# An antibody Fv against the quinol monooxygenase YgiN

A proline stands on a loop of YgiN, a quinol monooxygenase from Bacillales, at a site that also takes in helices and strands. The binder facing it is an antibody Fv. All structures and effects on binding here are computed estimates, not measurements.

Target sequence: MIIIHAYLTVNPSQREEFLEKAKRVVTGTQAEAGNISYQLYEDAEQPNTFVILEKWQDQAAVAHHQQTAHFIQFNQDAAGLLAGPAQVEFYHVADNK

Starting design: VH: QVQLVQSGAEVKKPGSSVKVSCKASGGSVRNLTASWVRQAPGQGLEWMGWITGYYKNTNYAQKFQGRVIITADESSNTAYMELNSLKSEDTAVYYCAKYPSRRKRRKKPGNQNALGIWGQGTMVTVSS VL: DIVLTQTPLSLPVSLGDQASISCRSSQSLLKSDGNDNLHWYLQKPGQSPKLLIYKASNRASGVPDRFSGSGSGTDFTLKISRVEAEDLGVYFCSQMKNPRDLTFGAGTKLELK

Co-folded model of the target and the binder:
């Protein structure tokens, strides 16, 4: 199982556009067969600081995700909405049970 | 700790291309957002572009748009910068540098927009 | 493009002196998170640049407390309370308020008189 934390800091004036675009990538990603979970969260103490918490079956599922239209479209749409580069963390987790 | 190790010095003729490598150690290139910065002899620093290793999205400085190609290869754990149509003005040291990883335990502001770790530099000399 | 203007371009000092370096931005570097997107680097002779100060006033890990950054908006200052030999080199300010616009100041060379 692969866990990904994707940290996204958004310009406040572009918050609503970001949330609209993020909703589309979340919906598309949750339909992928190899996706276990995919949700957007916001830091309760730092407005417009978001994380996408992702769980994937394996590396092949992540590689497939990177080639999807909704992933590519989100990265194109979000490029002008972020206050800086995305910060991504990867974790390899042994299966529970 | 992530370290960035760059390829060796190169001498090139005008009109040719150069491809400088930046190998990550102590971490994966897919976890990086990396910038390329150059410095002509006796001159200041000039940003060329950046790439996100996971997203593989690039952003290029306007001056280099159309001449620079920045890539990342997860299998070799290496980022690359290729500069085409070289001129004598492109003689410089070329650096790769990474943005720092986010730290949950720190109460200070993050330094996500600062270049925290730099490669050793690659001298590229363009002469006829 | 946001232009950063450093003054002075050369700063001759004696060891033990206080040093002060200015960076002025053509636009405000204040971000919506309340932080100024202004950073300071030191490039020692024959070395790569090293991050000293991020977001105007925060010392990077391992940076001595004789280095301090201040300022906001368009006017920023780096101070060295007592210059040591290891502090000699070129100091650069930088900004990335817009992720597609990373720029550097021209640099300030801190050198012995």
């Amino acid at each position: 199982m692969i866990i990904i934390h994707a940290y996204l800091t958004v310009n406040p004036s572009q918050r609503e556009e970001f949330l609209e675009k993020a909703k589309r990538v979340v919906t598309g990603t949750q339909a992928e067969a190899g996706n276990i979970s995919y949700q957007l969260y916001e830091d309760a103490e730092q407005p417009n600081t978001f994380v996408i918490l992702e769980k994937w079956q394996d590396q092949a599922a992540v590689a497939h995700h990177q080639q999807t239209a909704h992933f590519i479209q989100f990265n194109q749409d979000a490029a002008g909405l972020l206050a800086g580069p995305a910060q991504v963390e990867f974790y390899h987790v042994a299966d529970n049970k | 700790q992530v370290q960035l190790v760059q390829s060796g010095a190169e001498v090139k003729k005008p009109g040719s291309s150069v491809k400088v490598s930046c190998k990550a150690s102590g971490g994966s290139v897919r976890n990086l957002t990396a910038s390329w910065v150059r410095q002509a002899p006796g001159q200041g620093l000039e940003w060329m572009g950046w790439i996100t290793g996971y997203y593989k999205n690039t952003n290029y400085a306007q001056k280099f748009q159309g001449r620079v190609i920045i890539t990342a290869d997860e299998s070799s754990n290496t980022a690359y910068m290729e500069l085409n149509s070289l001129k004598s003005e492109d003689t410089a040291v070329y650096y790769c540098a990474k943005y720092p990883s986010r730290r949950k335990r720190r109460k200070k502001p993050g330094n996500q927009n600062a270049l925290g770790i730099w490669g050793q530099g690659t001298m590229v000399t363009v002469s006829s | 493009d946001i232009v950063l203007t450093q003054t002075p371009l050369s700063l001759p000092v004696s060891l033990g002196d206080q040093a002060s370096i200015s960076c002025r931005s053509s636009q405000s570097l204040l971000k919506s998170d309340g932080n100024d997107n202004l950073h300071w680097y030191l490039q020692k002779p024959g070395q790569s640049p090293k991050l000293l100060i991020y977001k105007a006033s925060n010392r990077a890990s391992g940076v001595p407390d004789r280095f301090s950054g201040s300022g906001s908006g368009t006017d920023f200052t780096l101070k060295i309370s007592r210059v040591e030999a290891e502090d000699l080199g070129v100091y650069f300010c930088s900004q990335m308020k817009n992720p597609r616009d990373l720029t550097f100041g021209a640099g300030t060379k801190l050198e012995l008189k």

Heavy and light chain residues carry the prefixes H: and L:, numbered sequentially along each chain. Target residues, such as that proline, P85, have no prefix. Each step is compared with the reference, the best design so far.

## Around the proline loop

The first step substitutes N to S at position H:113, in CDR-H3. Its predicted effect on binding is essentially nil, so the reference stays. The asparagine only grazes A83, G84 and P85, and serine makes no steady contact, so there is probably little to lose.

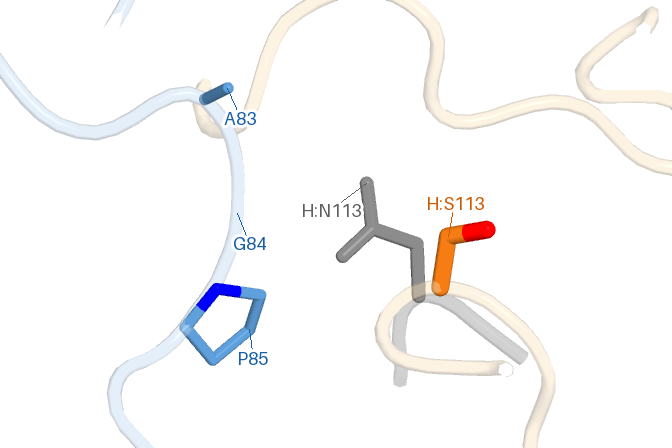
N to S at H:113 near A83, G84 and P85, with the old side chain gray, the new one orange and target residues blue. Dashes in these pictures mark polar contacts in a single prediction; the text counts only contacts that most of the models share.

Once S to R is made at position L:32, in CDR-L1, the binder is expected to grip more loosely, and the reference is unchanged. The serine just brushes P12. The variant has no reliable pose, so its contacts cannot explain the loss.

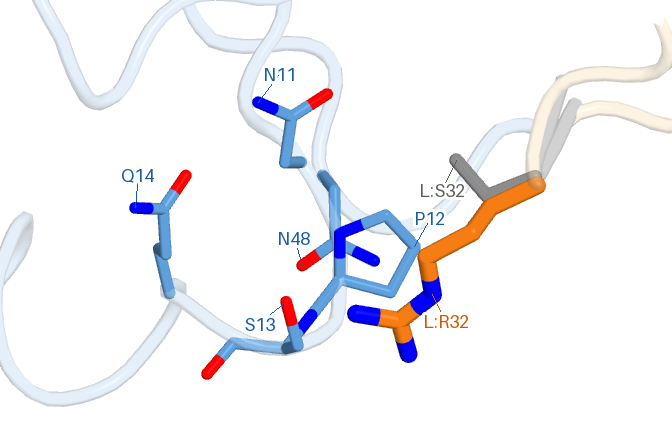
S to R at L:32, laid onto the earlier pose, near N11, P12 and S13.

G to A at position H:53, in CDR-H2, with N to H at H:113 yields a firmer predicted grip, and this design becomes the reference. Neither residue at H:53 contacts the target steadily. The histidine packs against T9 and G84, suggesting that its ring fits where asparagine barely reaches, although the two substitutions are not tested separately.

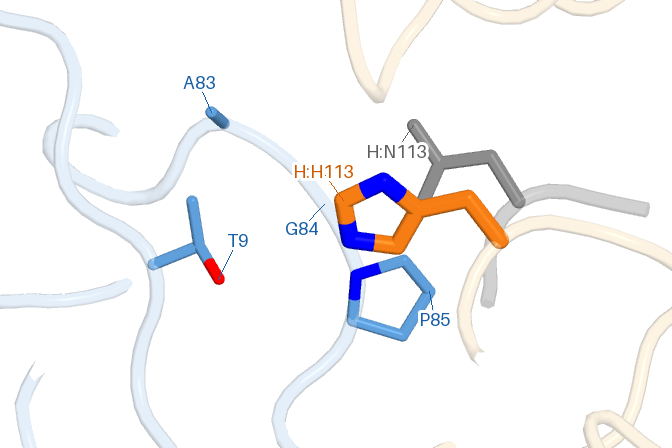
N to H at H:113, with T9, A83, G84 and P85.

## The helices and strands

The next variant carries T to Y at position H:33, in CDR-H1, and Y to W at H:54, in CDR-H2. Predicted affinity decreases, and both are discarded. Tryptophan covers the same largely hydrophobic patch as tyrosine (I4, V62, Q66, F71, V88 and F90), but its backbone no longer hydrogen bonds to Q66. H:Y33 still packs on P85, without threonine's bond to the A86 backbone. Either loss could matter.

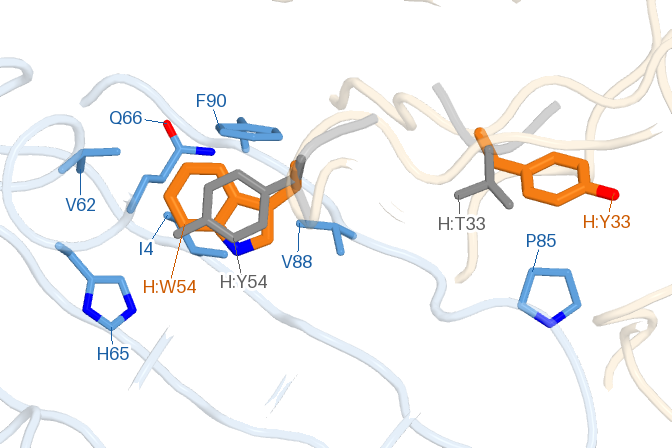
Y to W at H:54 and T to Y at H:33, with V62, Q66, P85, V88 and F90.

With R to P at position H:102, in CDR-H3, the modelled interaction strengthens, giving a new reference. Arginine packs on Y7 and bonds to E89 through its backbone, whereas proline packs on Y7 and T49. Several hydrogen bonds disappear, so the contacts alone do not explain the gain. Proline may help by stiffening this long loop.

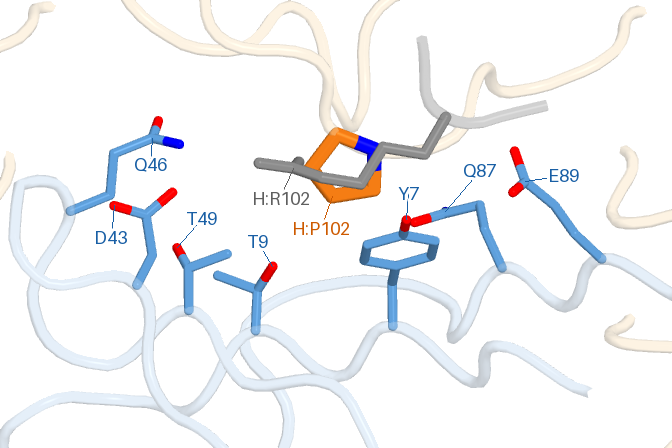
R to P at H:102, with Y7, T49 and E89.

T to V at position H:33 with Y to E at H:54 greatly reduces predicted binding, and neither is kept. No dependable pose emerges. Valine lacks the hydroxyl that can bond to the A86 backbone, and glutamate would bring a charge against F71, V88 and F90, so both are plausible causes.

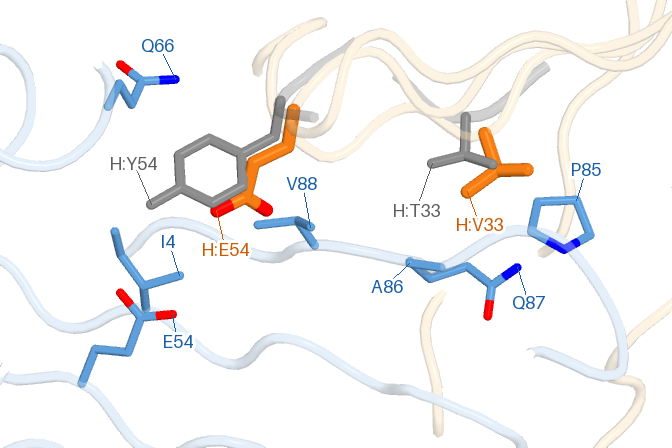
Y to E at H:54 and T to V at H:33, laid onto the earlier pose, with Q66, P85, A86 and V88.

After Y to F at both H:54 and H:99, the latter in CDR-H3, the binder is predicted to hold more loosely, so both tyrosines stay. H:F54 retains the packing and the backbone bond to Q66, and adds I4 and V62. H:F99 keeps P85 but loses Q87, while H:S101 leaves E89. The cost may lie in CDR-H3, though the pair cannot establish this.

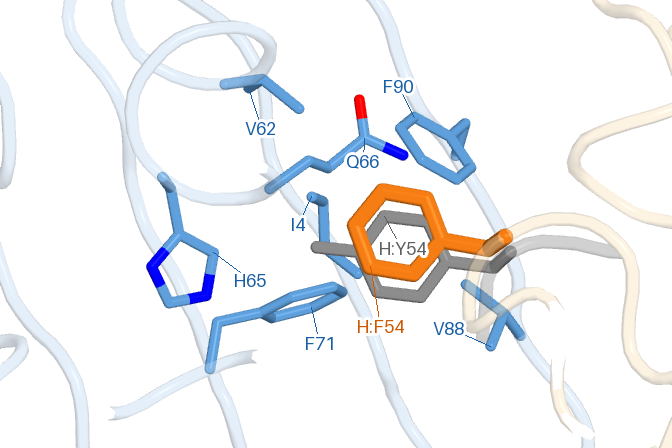
Y to F at H:54, with I4, V62, Q66, F71, V88 and F90.

Y to M at position H:55, in CDR-H2, yields a firmer computed grip and is carried forward. Both side chains touch N75, A86 and V88, but methionine exchanges F71 for L8. A flexible nonpolar chain probably fits this recess better than a rigid ring. H:N31 also gains a hydrogen bond to the F90 backbone, while H:R103 loses a salt bridge with E89.

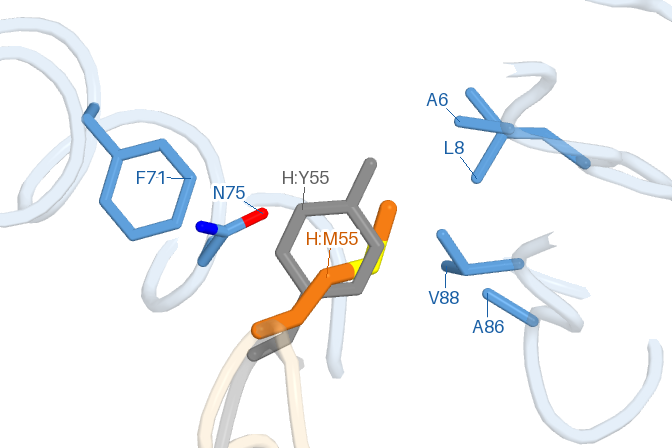
Y to M at H:55, with L8, F71, N75, A86 and V88.

For R to L at position H:30, in CDR-H1, predicted affinity falls, and arginine is retained. Leucine still packs on F90 but cannot hydrogen bond to Q59, and the framework residue H:E74 loses its bond to Q66. Arginine seems to suit this spot by combining a long nonpolar stem with a polar tip.

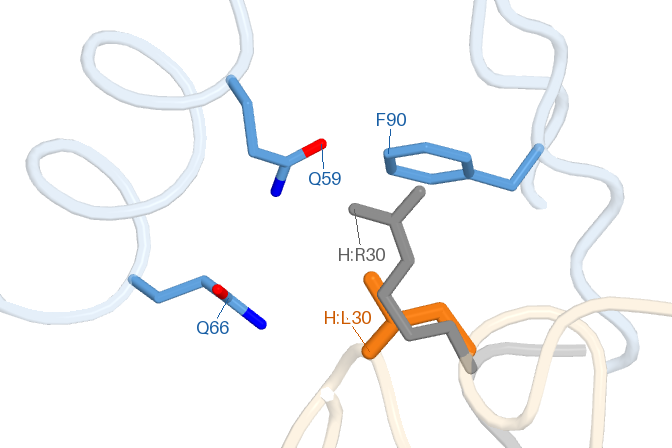
R to L at H:30, with Q59, Q66 and F90.

## The edges of the site

With K to R at position L:97 and R to G at L:100, both in CDR-L3, the modelled interaction weakens, and the reference stands. The original residues only skim the target, L:K97 at A83 and L:R100 at A79 and G80, and neither replacement makes steady contact. L:K31 also loses its bond to the A83 backbone, so the effect may be indirect, perhaps through a more flexible loop.

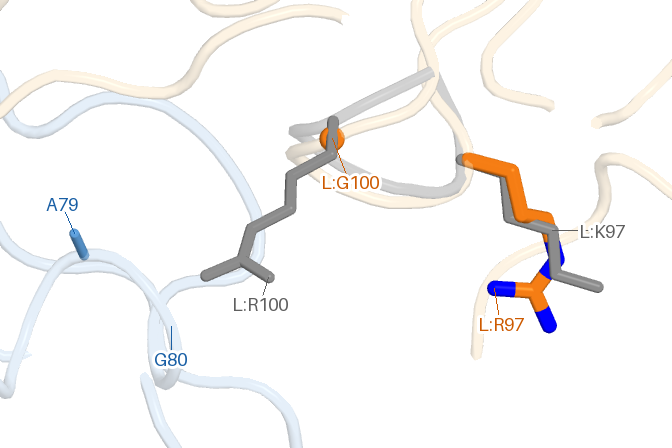
R to G at L:100 and K to R at L:97, with A79 and G80.

N to R at position H:31, in CDR-H1, with H to D at H:113 reduces predicted binding, and the pair is dropped. Arginine packs on F90 but gives up asparagine's bond to its backbone. Aspartate loses histidine's packing on T9 and G84. This fits the idea that a ring reaches farther than the smaller residues tried at H:113, without isolating its contribution.

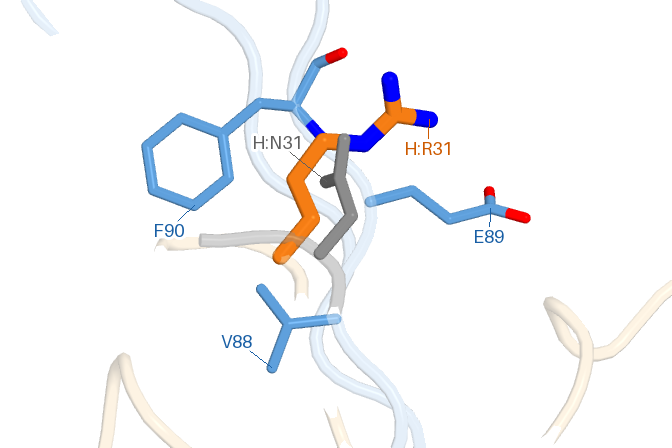
N to R at H:31, with V88, E89 and F90.

## CDR-H2, CDR-L1 and their neighbours

Once Y to I at position H:54 and S to A at L:32 are made, the expected grip is far looser, and the reference remains. The variant cannot be placed with confidence. Since L:S32 hardly meets P12, the likelier cause is that branched isoleucine cannot cover the broad patch under the tyrosine ring.

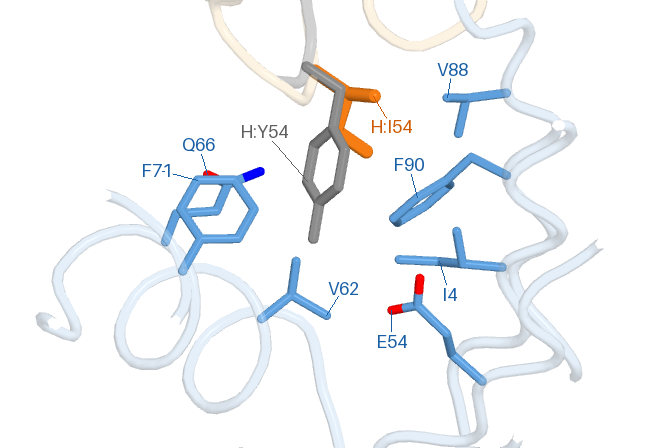
Y to I at H:54, with I4, V62, Q66, F71, V88 and F90.

N to L at both H:57, in CDR-H2, and H:111, in CDR-H3, yields a firmer predicted hold and becomes the reference. H:L57 extends asparagine's packing on N75 to A79, a natural nonpolar partner. Position H:111 makes no steady contact before or after, yet nearby H:P102 and H:R103 gain contacts with E89, and H:R103 with Y91. Either substitution could contribute.

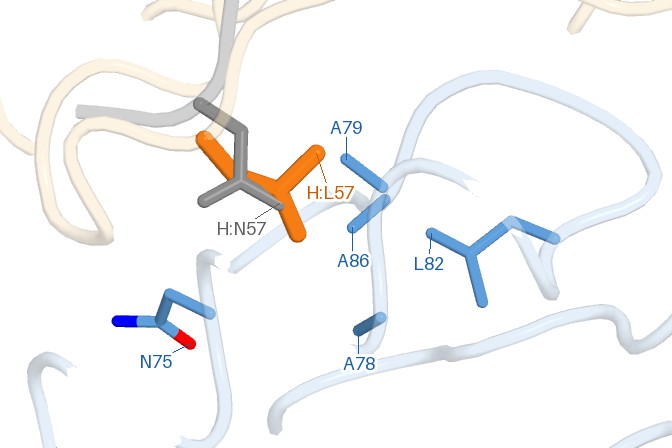
N to L at H:57, with N75, A78 and A79.

In the variant with T to W at position H:52, in CDR-H2, and K to F at L:31, in CDR-L1, computed affinity decreases, so neither is adopted. Tryptophan spreads across A79, L82, G84, P85 and A86, and phenylalanine packs on A83, which lysine hardly touches. However, both H:52 and H:T33 lose their hydrogen bonds to the A86 backbone. Added packing apparently does not make up for them.

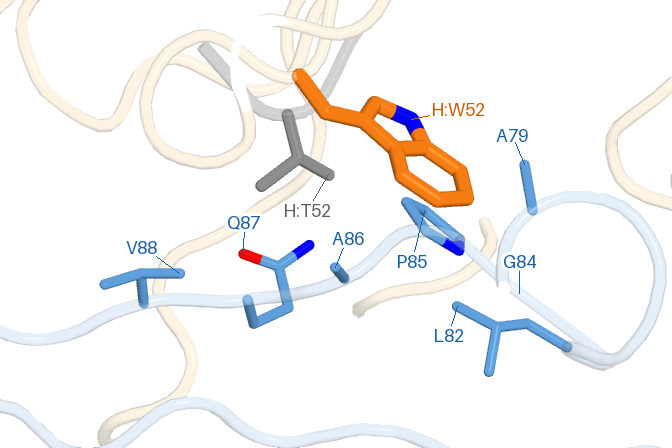
T to W at H:52, with A79, L82, G84, P85 and A86.

With Y to D at position H:54, the modelled interaction is greatly weakened, and tyrosine stays. Aspartate keeps only V88 and F90, losing V62, F71 and both the packing and the bond at Q66. Made alone, this substitution points directly to H:54, where a short, charged side chain seems a poor match for the hydrophobic surface.

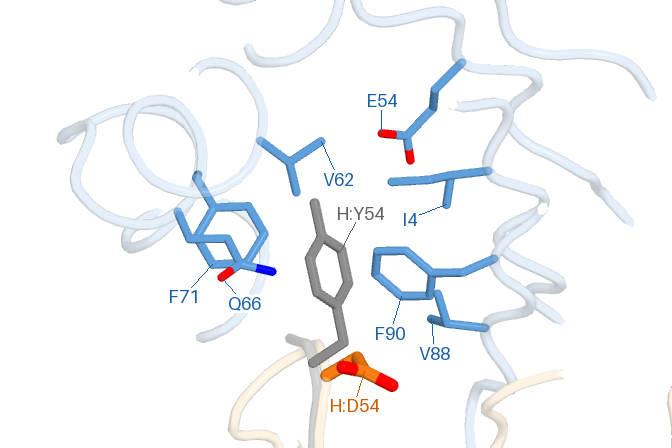
Y to D at H:54, with V62, Q66, F71, V88 and F90.

## What the target favors

The best design is the one that introduces the two leucines. It carries H:A53, H:M55, H:L57, H:P102, H:L111 and H:H113, with the light chain unchanged. It is predicted to bind far better than the start, with a confidently modelled interface.

Final design: VH: QVQLVQSGAEVKKPGSSVKVSCKASGGSVRNLTASWVRQAPGQGLEWMGWITAYMKLTNYAQKFQGRVIITADESSNTAYMELNSLKSEDTAVYYCAKYPSPRKRRKKPGLQHALGIWGQGTMVTVSS VL: DIVLTQTPLSLPVSLGDQASISCRSSQSLLKSDGNDNLHWYLQKPGQSPKLLIYKASNRASGVPDRFSGSGSGTDFTLKISRVEAEDLGVYFCSQMKNPRDLTFGAGTKLELK

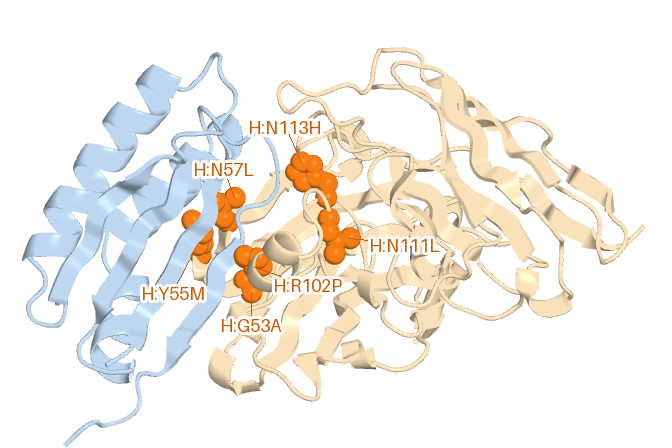
The final complex, with the target pale blue, the binder pale orange and side chains that differ from the start as orange spheres.

The predictions favor an aromatic ring at H:54, against V62, F71, V88 and F90. Tyrosine fares best, although the other rings are tested only alongside second substitutions. Next to it, they favor flexible methionine at H:55 and, less certainly, leucine at H:57.

Around P85, the favored design packs H:W50, H:Y99 and L:M96 against the proline, while small threonines at H:33 and H:52 bond to the A86 backbone. Arginine at H:30 links Q59 and F90. Along the strands, the predictions favor proline at H:102, with H:R103 engaging E89 and Y91. Histidine at H:113 has support only from paired changes.

They argue against acidic or branched aliphatic side chains at H:54, and against bulk that displaces hydrogen bonds to A86. None of the variants with a light chain substitution improves predicted binding.